Scientist: This site on the transcriptional regulator MraZ, from Alphaproteobacteria, sets acidic side chains beside nonpolar ones, so a binder has to cover greasy surface while accommodating charges that prefer water.

The target sequence is: MRFFSSNVKNRIDAKGRVSIPAPFRKVFYREDDPTVILIPAMRDQPALDGMSMSQFERMVESLEQMAPLDEVTYALQTRLIAEARQIQIDDTGRIVLTQDLRDAAGLSGDTVLFAGLGRTFQIWSPEVYEERLPALRALAAQNFNRLQWSAAPKPDAGHANGGVA

The starting minibinder, 67 residues long, is: MTEEELKAEHARLLAELLRRYAEALEEAGATTEEEKQPVYKRMARLNRPLRREILRLHFAIQKVQEQ

Predicted structure:
């Protein structure tokens, strides 16, 4: 299985057309599905969350497993699904970001940044991403001790590793 | 399909999904959260085709509304 990794800047034209980075396109080609799911990120993240249709389906499936008859779980699924947009990668490896998606993520310049996050990726204004990066680093540093507090991983953890479900 | 027809089918499939979970829990006699979790996991896998169709209808409705 392939992951979305590394950060890549690509130009976006006046119509909103932008190339998906070649390493990221491999995820979609392996699945033989040119569909990108884009979700406007939470309001305190001026970005788009991106993933394959199969990853989106897994995310919805995971939420469903939490408590499928619970009203709160249903409301979360309904809200996340309502915000998701289905976009096709064209024959030249590009997508069109509609104006509403560009507005939601503050993408007003001629360059966007694709940030790989493993099972998903994000699309940012490069300038905004640079401004946010120190805060993300600080949050990670503050919480790193939680990982170090753990005793050794549970003895059967090696069987469970393997990547994205 | 019209927007109204898409919405009706989407609602019908959502109701069917919830019905399947309720029936599976009843059949298993699951009452504690520990007993329910394996049922949720199994049903989430079994419902993949139904969930896929529900999502397809969602995006179809969204596309019609954007016209």
């Amino acid at each position: 299985m392939r992951f979305f990794s590394s950060n890549v800047k690509n130009r976006i034209d006046a119509k909103g057309r932008v190339s998906i980075p070649a390493p990221f396109r491999k995820v979609f080609y392996r699945e033989d599905d040119p569909t990108v799911i884009l979700i406007p990120a939470m309001r305190d993240q001026p970005a788009l969350d991106g993933m394959s249709m199969s990853q989106f389906e897994r995310m919805v499936e995971s939420l469903e497993q939490m408590a499928p008859l619970d009203e709160v779980t249903y409301a979360l699924q309904t809200r996340l699904i309502a915000e998701a947009r289905q976009i096709q990668i064209d024959d030249t490896g590009r997508i069109v970001l509609t104006q509403d998606l560009r507005d939601a993520a503050g993408l007003s310049g001629d360059t966007v940044l694709f940030a790989g996050l493993g099972r998903t990726f994000q699309i940012w204004s490069p300038e905004v991403y640079e401004e946010r990066l120190p805060a993300l680093r600080a949050l990670a540093a503050q919480n790193f001790n939680r990982l170090q507090w753990s005793a050794a991983p549970k003895p059967d953890a090696g069987h469970a590793n393997g990547g994205v479900a | 399909m019209t927007e109204e027809e898409l919405k009706a089918e989407h609602a019908r499939l959502l109701a069917e999904l919830l019905r399947r979970y309720a029936e599976a829990l009843e059949e298993a006699g699951a009452t504690t959260e520990e007993e329910k979790q394996p049922v949720y996991k199994r049903m989430a896998r079994l419902n993949r085709p139904l969930r896929r169709e529900i999502l397809r209808l969602h995006f179809a409705i969204q596309k019609v509304q954007e016209q």

How do they meet?

Colleague: All structures and binding outcomes here come from computation, not measurement. The binder's second helix runs along the target's acidic Glu57, Glu61 and Glu64 and reaches its nonpolar Ile37, Met53 and Phe56. The first helix lies by target Glu64, Pro68 and Leu69.

Scientist: What happens with methionine in place of the binder's Phe59?

Colleague: The calculation strongly disfavors it. Phe59 rests against target Ile37, Met53, Phe56, Ala84, Arg85 and Gln86, whereas the variant cannot be placed reliably on the target. A flexible chain may be a poor substitute for the broad ring. The starting design remains the current lead.

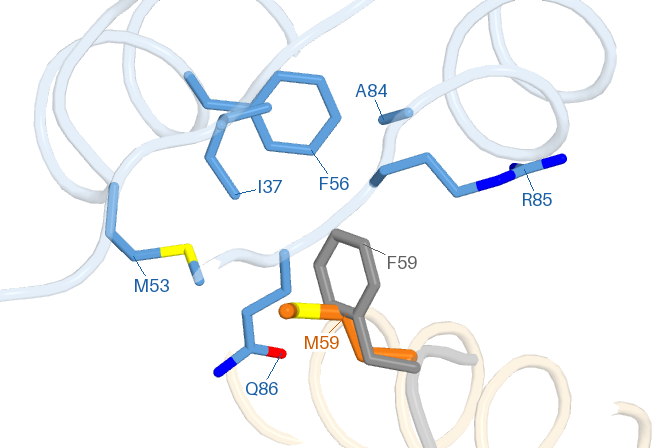
Methionine (orange) in place of Phe59 (gray), overlaid on the earlier pose, with target residues including Ile37, Met53 and Phe56 in blue. Only one of the repeated predictions is pictured each time, with dashes for its possible hydrogen bonds; a bond that most other predictions lack is treated as absent in the text.

Scientist: And valine in place of Glu26, with arginine in place of Lys63?

Colleague: Predicted affinity is higher, and this becomes the current lead. Arg63 hydrogen bonds to target Gln86, where lysine has no lasting contact. Position 26 stays off the interface. The new bond is a plausible cause, though the two mutations are not separated.

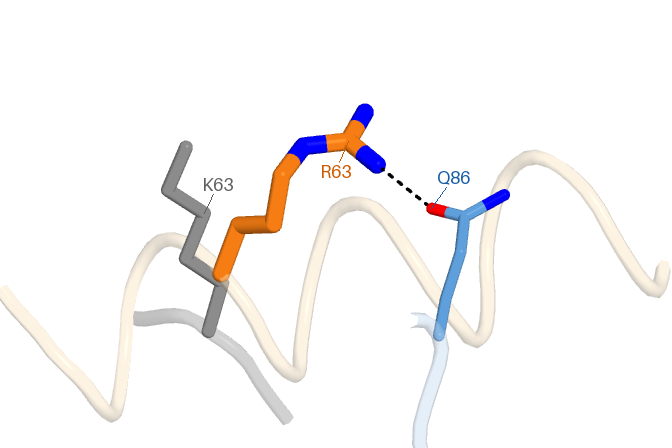
Arginine in place of Lys63, with target Gln86.

Scientist: What about lysine in place of Leu17?

Colleague: The modelled interface improves, so Lys17 is kept. Leucine simply lies against target Glu64. Lysine preserves that contact and adds a salt bridge, probably benefiting from a hydrocarbon stem tipped with positive charge. Binder Arg51 also settles against that glutamate.

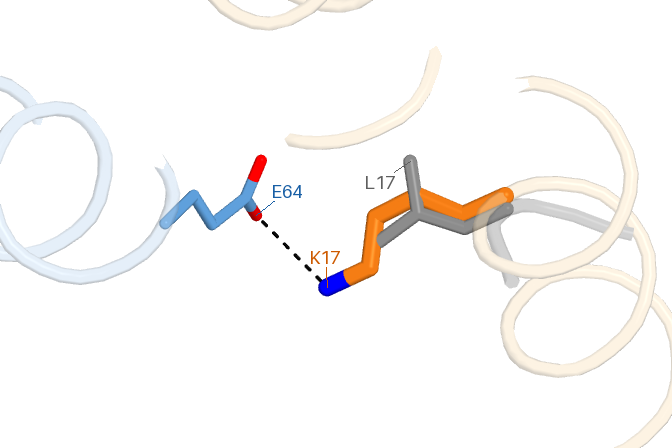
Lysine in place of Leu17, with target Glu64.

Scientist: Glutamine in place of Met43, plus serine in place of Asn47?

Colleague: Predicted affinity is about the same, and the current lead stands. Neither position engages the target steadily, before or after.

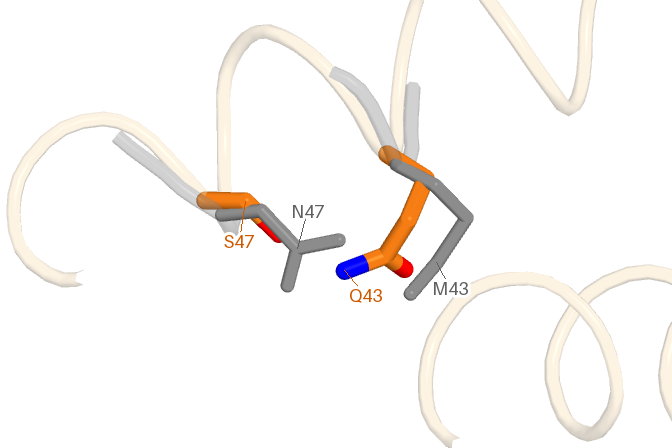
Glutamine in place of Met43 and serine in place of Asn47, with no target residue near enough to draw.

Scientist: How does leucine in place of both Ala22 and Tyr40 fare?

Colleague: The pair is disfavored by the calculation. Leu22 makes fuller contact with target Leu69 than alanine does, but Leu40 loses target Ala67 while keeping Gln65 and Pro68. Tyrosine's flat ring may cover that stretch better, although either mutation could be responsible.

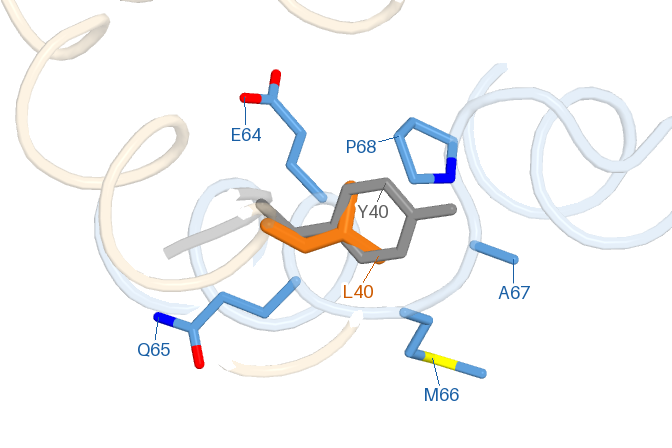
Leucine in place of Tyr40, with the target stretch from Glu64 to Pro68.

Scientist: What does lysine in place of Phe59 do?

Colleague: Predicted affinity is far lower. Of the ring's partners on the target, lysine retains only Gln86. A charged tip is presumably ill suited to the nonpolar patch, which offers little to replace the water around it.

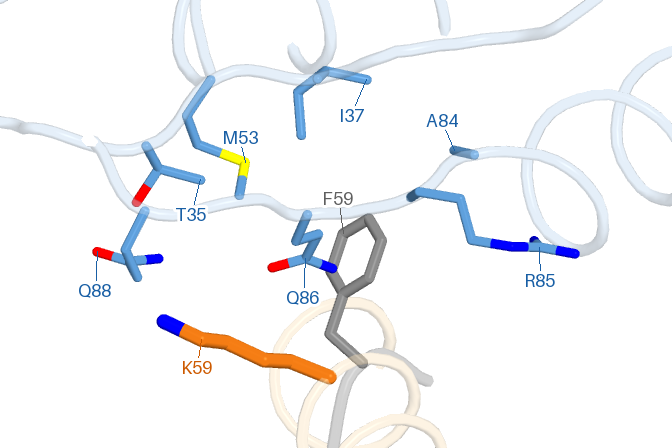
Lysine in place of Phe59, with target residues including Ile37, Met53 and Gln86.

Scientist: Leucine in place of Gln37, together with asparagine in place of Ala44?

Colleague: The modelled interface deteriorates. Leucine cannot make Gln37's hydrogen bond to the backbone of target Gln65. Asn44 adds bonds to target Gln65 and the Glu61 backbone, but binder Tyr40, Arg51 and Phe59 each lose some packing. New hydrogen bonds evidently need not repay what is lost around them.

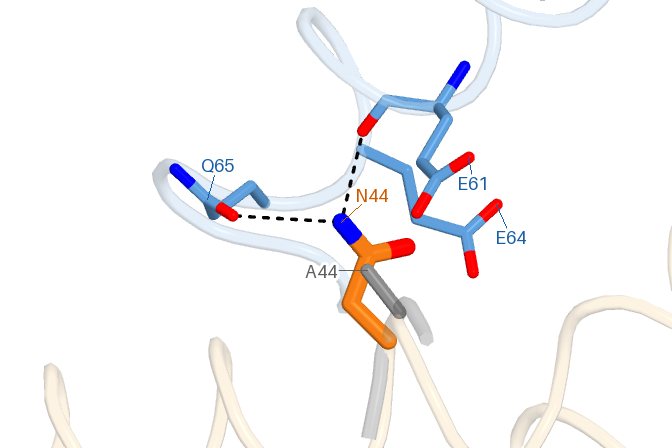
Asparagine in place of Ala44, with target Glu61, Glu64 and Gln65.

Scientist: And serine in place of Asn47 by itself?

Colleague: The calculation disfavors it. Neither side chain holds a target contact, yet binder Tyr21 loses target Leu69, and binder Glu66 loses its salt bridge to target Arg85. The effect seems indirect, by a route the contacts do not reveal.

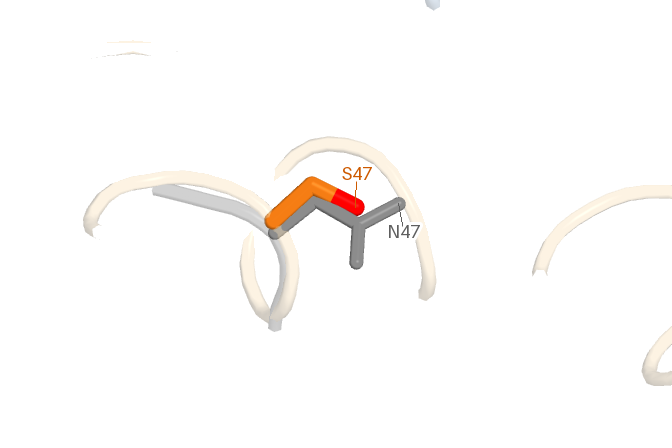
Serine in place of Asn47, with no target residue within drawing range.

Scientist: What follows from isoleucine in place of Arg48?

Colleague: The modelled interface deteriorates sharply. Arg48 lies along target Glu61 and pairs with its charge, while the shorter, neutral isoleucine only grazes it. Binder Arg45 picks up a salt bridge to that glutamate, apparently without compensating, and binder Phe59 and Gln62 both slip off target Arg85.

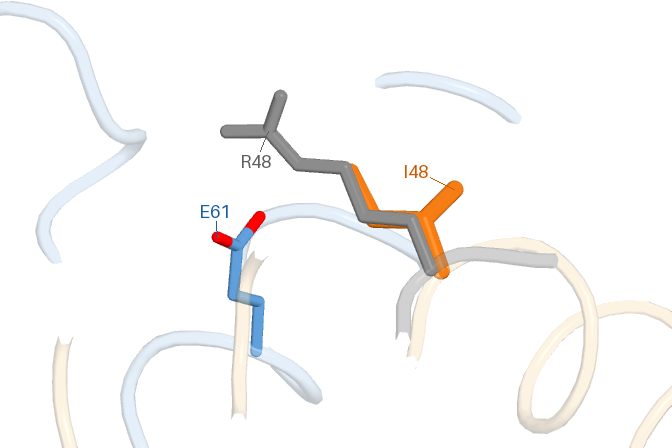
Isoleucine in place of Arg48, with target Glu61.

Scientist: How about glutamine in place of Lys7?

Colleague: The calculation shows no real preference, so the current lead stays. Position 7 has no stable target partner either way, though binder Phe59 loses touch with target Arg85.

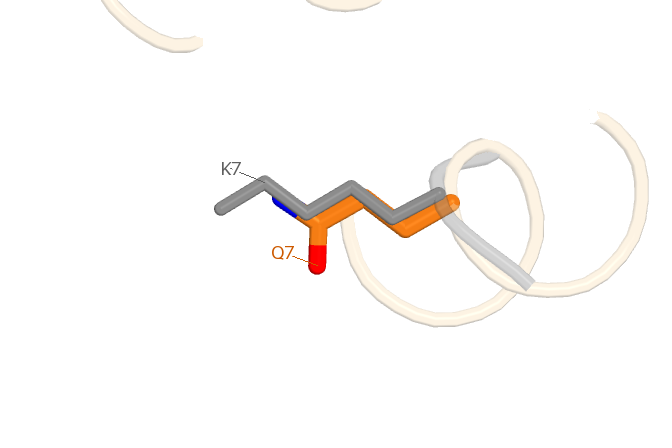
Glutamine in place of Lys7, with no target residue close enough to show.

Scientist: And glutamine in place of both Lys7 and Met43?

Colleague: This variant is favored by the calculation, and both mutations carry forward. Neither glutamine engages the target, and binder Arg51 and Gln62 lose packing against target Glu64 and Arg85, respectively, so the contacts do not explain the gain. Since Gln7 alone is neutral, Gln43 appears to make the difference, at least alongside Gln7.

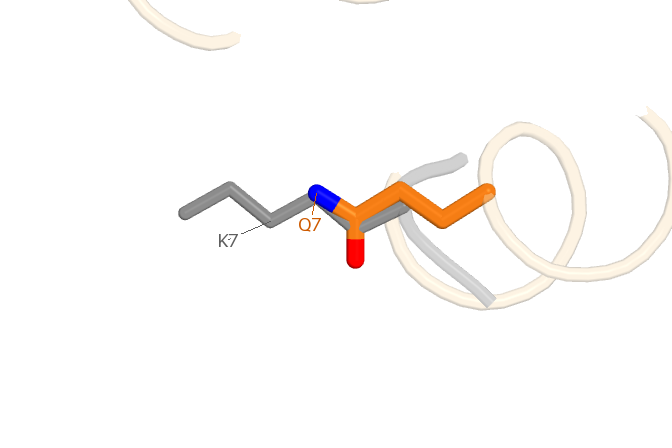
Glutamine in place of Lys7 in the paired variant, with no target residue near enough to appear.

Scientist: What happens with alanine in place of Phe59?

Colleague: Predicted affinity is lower. The methyl group reaches only target Gln86, probably leaving the nonpolar patch uncovered. Binder Arg63 also loses its hydrogen bond to that glutamine, while the backbone of binder Leu55 gains one.

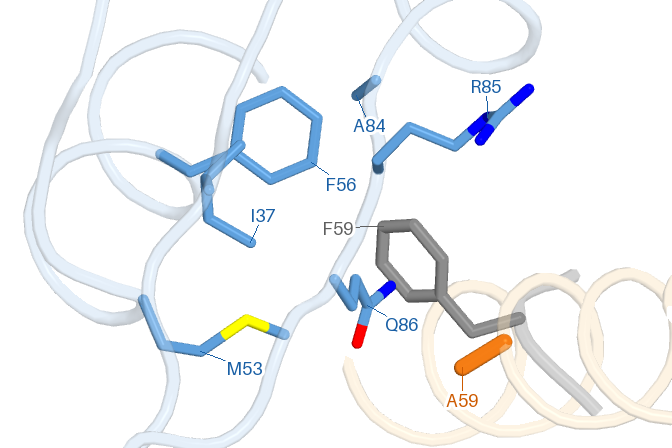
Alanine in place of Phe59, with target residues including Ile37, Phe56 and Gln86.

Scientist: Methionine in place of Ala44, with tyrosine in place of Phe59?

Colleague: The calculation heavily disfavors the combination. In the current lead, Ala44 sits against target Gln65 and Phe59 covers the nonpolar patch, but the variant yields no trustworthy bound arrangement. Methionine might crowd the interface, or tyrosine's hydroxyl might resist burial; the two cannot be told apart here.

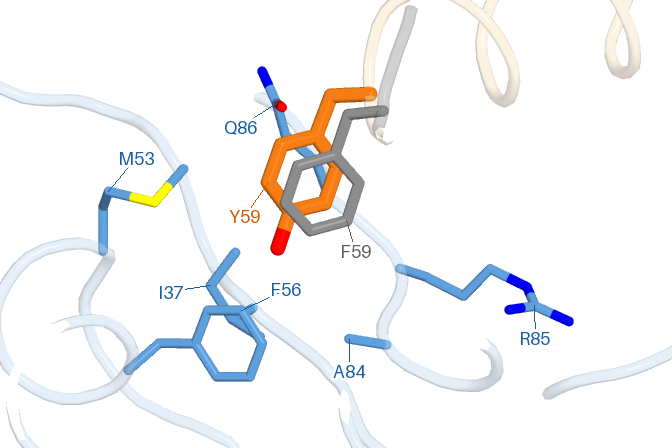
Tyrosine in place of Phe59, with target residues including Ile37, Met53 and Phe56.

Scientist: What about valine in place of Tyr21 and asparagine in place of Arg48?

Colleague: Together they lower predicted affinity. Tyr21 hydrogen bonds to target Glu64 and covers Pro68 and Leu69, whereas valine merely brushes the proline. Asn48 scarcely reaches target Glu61, and the salt bridges to it from binder positions 48 and 51 both disappear. Both shorter side chains plausibly contribute, despite some new contacts nearby.

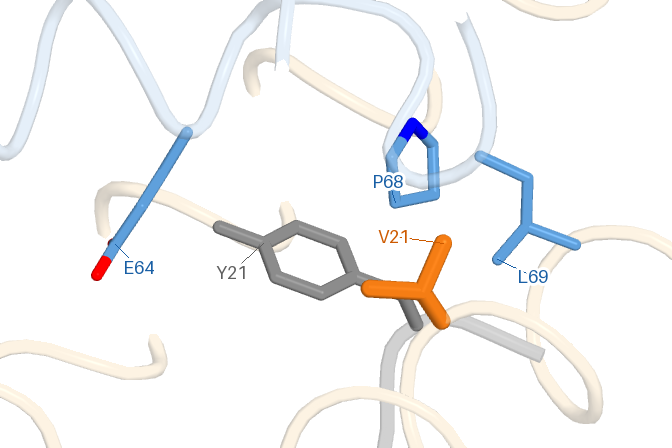
Valine in place of Tyr21, with target Glu64, Pro68 and Leu69.

Scientist: Methionine in place of Leu25, plus histidine in place of Tyr40?

Colleague: Predicted affinity is much lower. His40 keeps tyrosine's target partners, Gln65, Ala67 and Pro68. Target Leu69, however, loses its faint contact with binder position 25 and its packing with binder Leu18, while binder Ala44 and Arg51 gain contact with target Glu64. Less coverage of that leucine may matter, but these shifts hardly explain so large a drop.

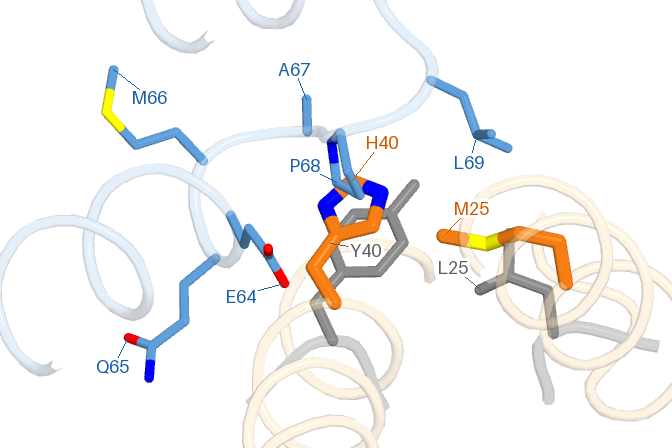
Histidine in place of Tyr40 and methionine in place of Leu25, with target Glu64 through Leu69.

Scientist: How do tryptophan in place of Leu14 and histidine in place of Lys41 fare?

Colleague: Predicted affinity is essentially unchanged, and neither is kept. Unlike leucine, Trp14 reaches target Tyr74, Gln77 and Ile81, while position 41 touches target Gln65 either way. A wider footprint brings no net benefit in this pair.

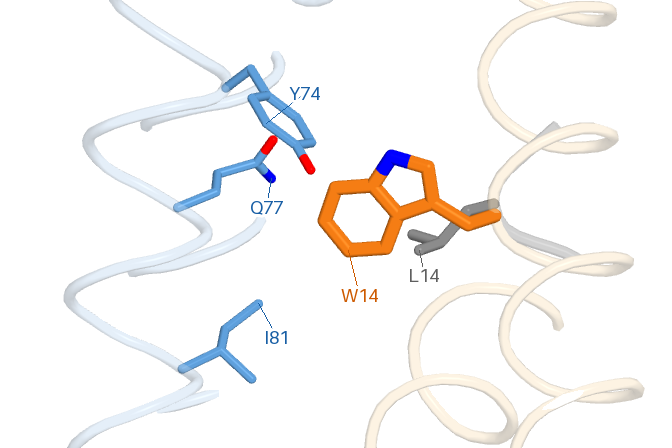
Tryptophan in place of Leu14, with target Tyr74, Gln77 and Ile81.

Scientist: And alanine in place of Arg51?

Colleague: The modelled interface deteriorates greatly. Arg51 rests on target Val60 and Glu61 and forms salt bridges with both Glu61 and Glu64. Alanine keeps none of this, suggesting that the position needs reach and positive charge.

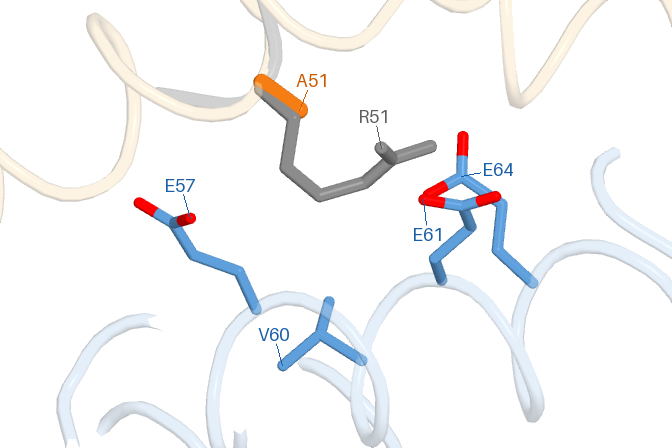
Alanine in place of Arg51, with target Glu57, Val60, Glu61 and Glu64.

Scientist: Glutamate in place of Leu14, with serine in place of Thr32?

Colleague: The calculation rates this about level with the current lead, which stays. Neither position 14, in the first helix, nor position 32, in a loop, has a persistent target contact before or after.

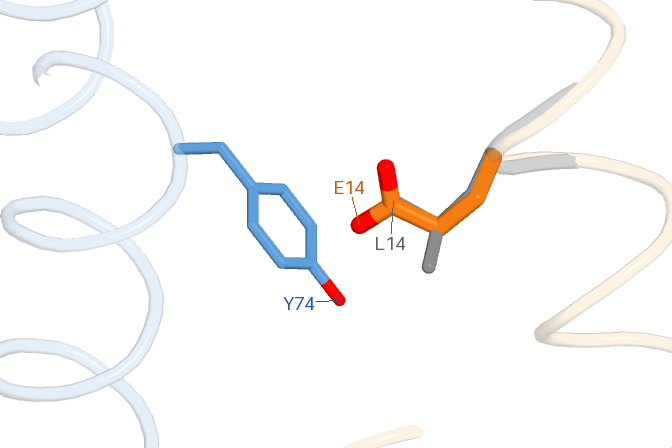
Glutamate in place of Leu14, with target Tyr74.

Scientist: Which design comes out best overall?

Colleague: The one carrying Gln7, Lys17, Val26, Gln43 and Arg63. Its predicted affinity is far higher than the starting design's, and its interface is modelled with confidence.

Its sequence is: MTEEELQAEHARLLAEKLRRYAEALVEAGATTEEEKQPVYKRQARLNRPLRREILRLHFAIQRVQEQ

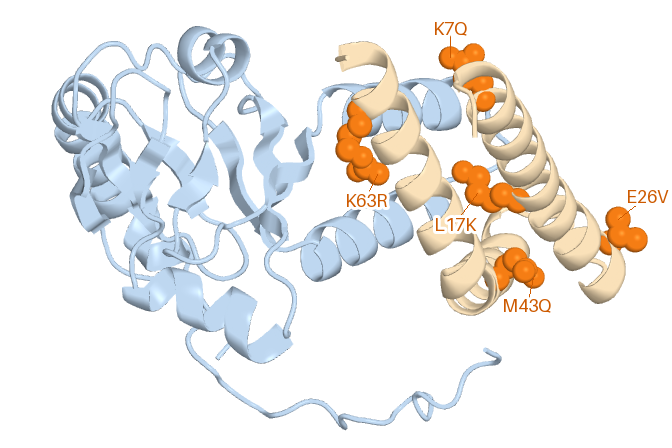
The whole final complex, with the target pale blue, the binder pale orange and side chains that differ from the start as orange spheres.

Scientist: So what does this target want from a binder?

Colleague: The predictions favor long, positive side chains facing the acidic helix: Arg48 and Arg51 at target Glu61, and Lys17 and Arg51 at target Glu64. Over the nonpolar patch they favor phenylalanine at position 59, with Arg63 bonding to target Gln86 nearby. Tyr21 and Tyr40 appear to suit the loop around target Pro68, though the evidence for them and Arg63 comes from paired mutations. Binder Leu18, Arg52, Leu55, His58, Gln62 and Glu66 also make contacts, but no variant tests them.

The calculations argue against small, flexible or charged replacements for Phe59, and against shorter, neutral residues at binder positions 48 and 51. More tentatively, they favor keeping Ala44 small. Positions off the interface, such as 43 and 47, also deserve care, since they can shift predicted affinity without any steady contact with the target.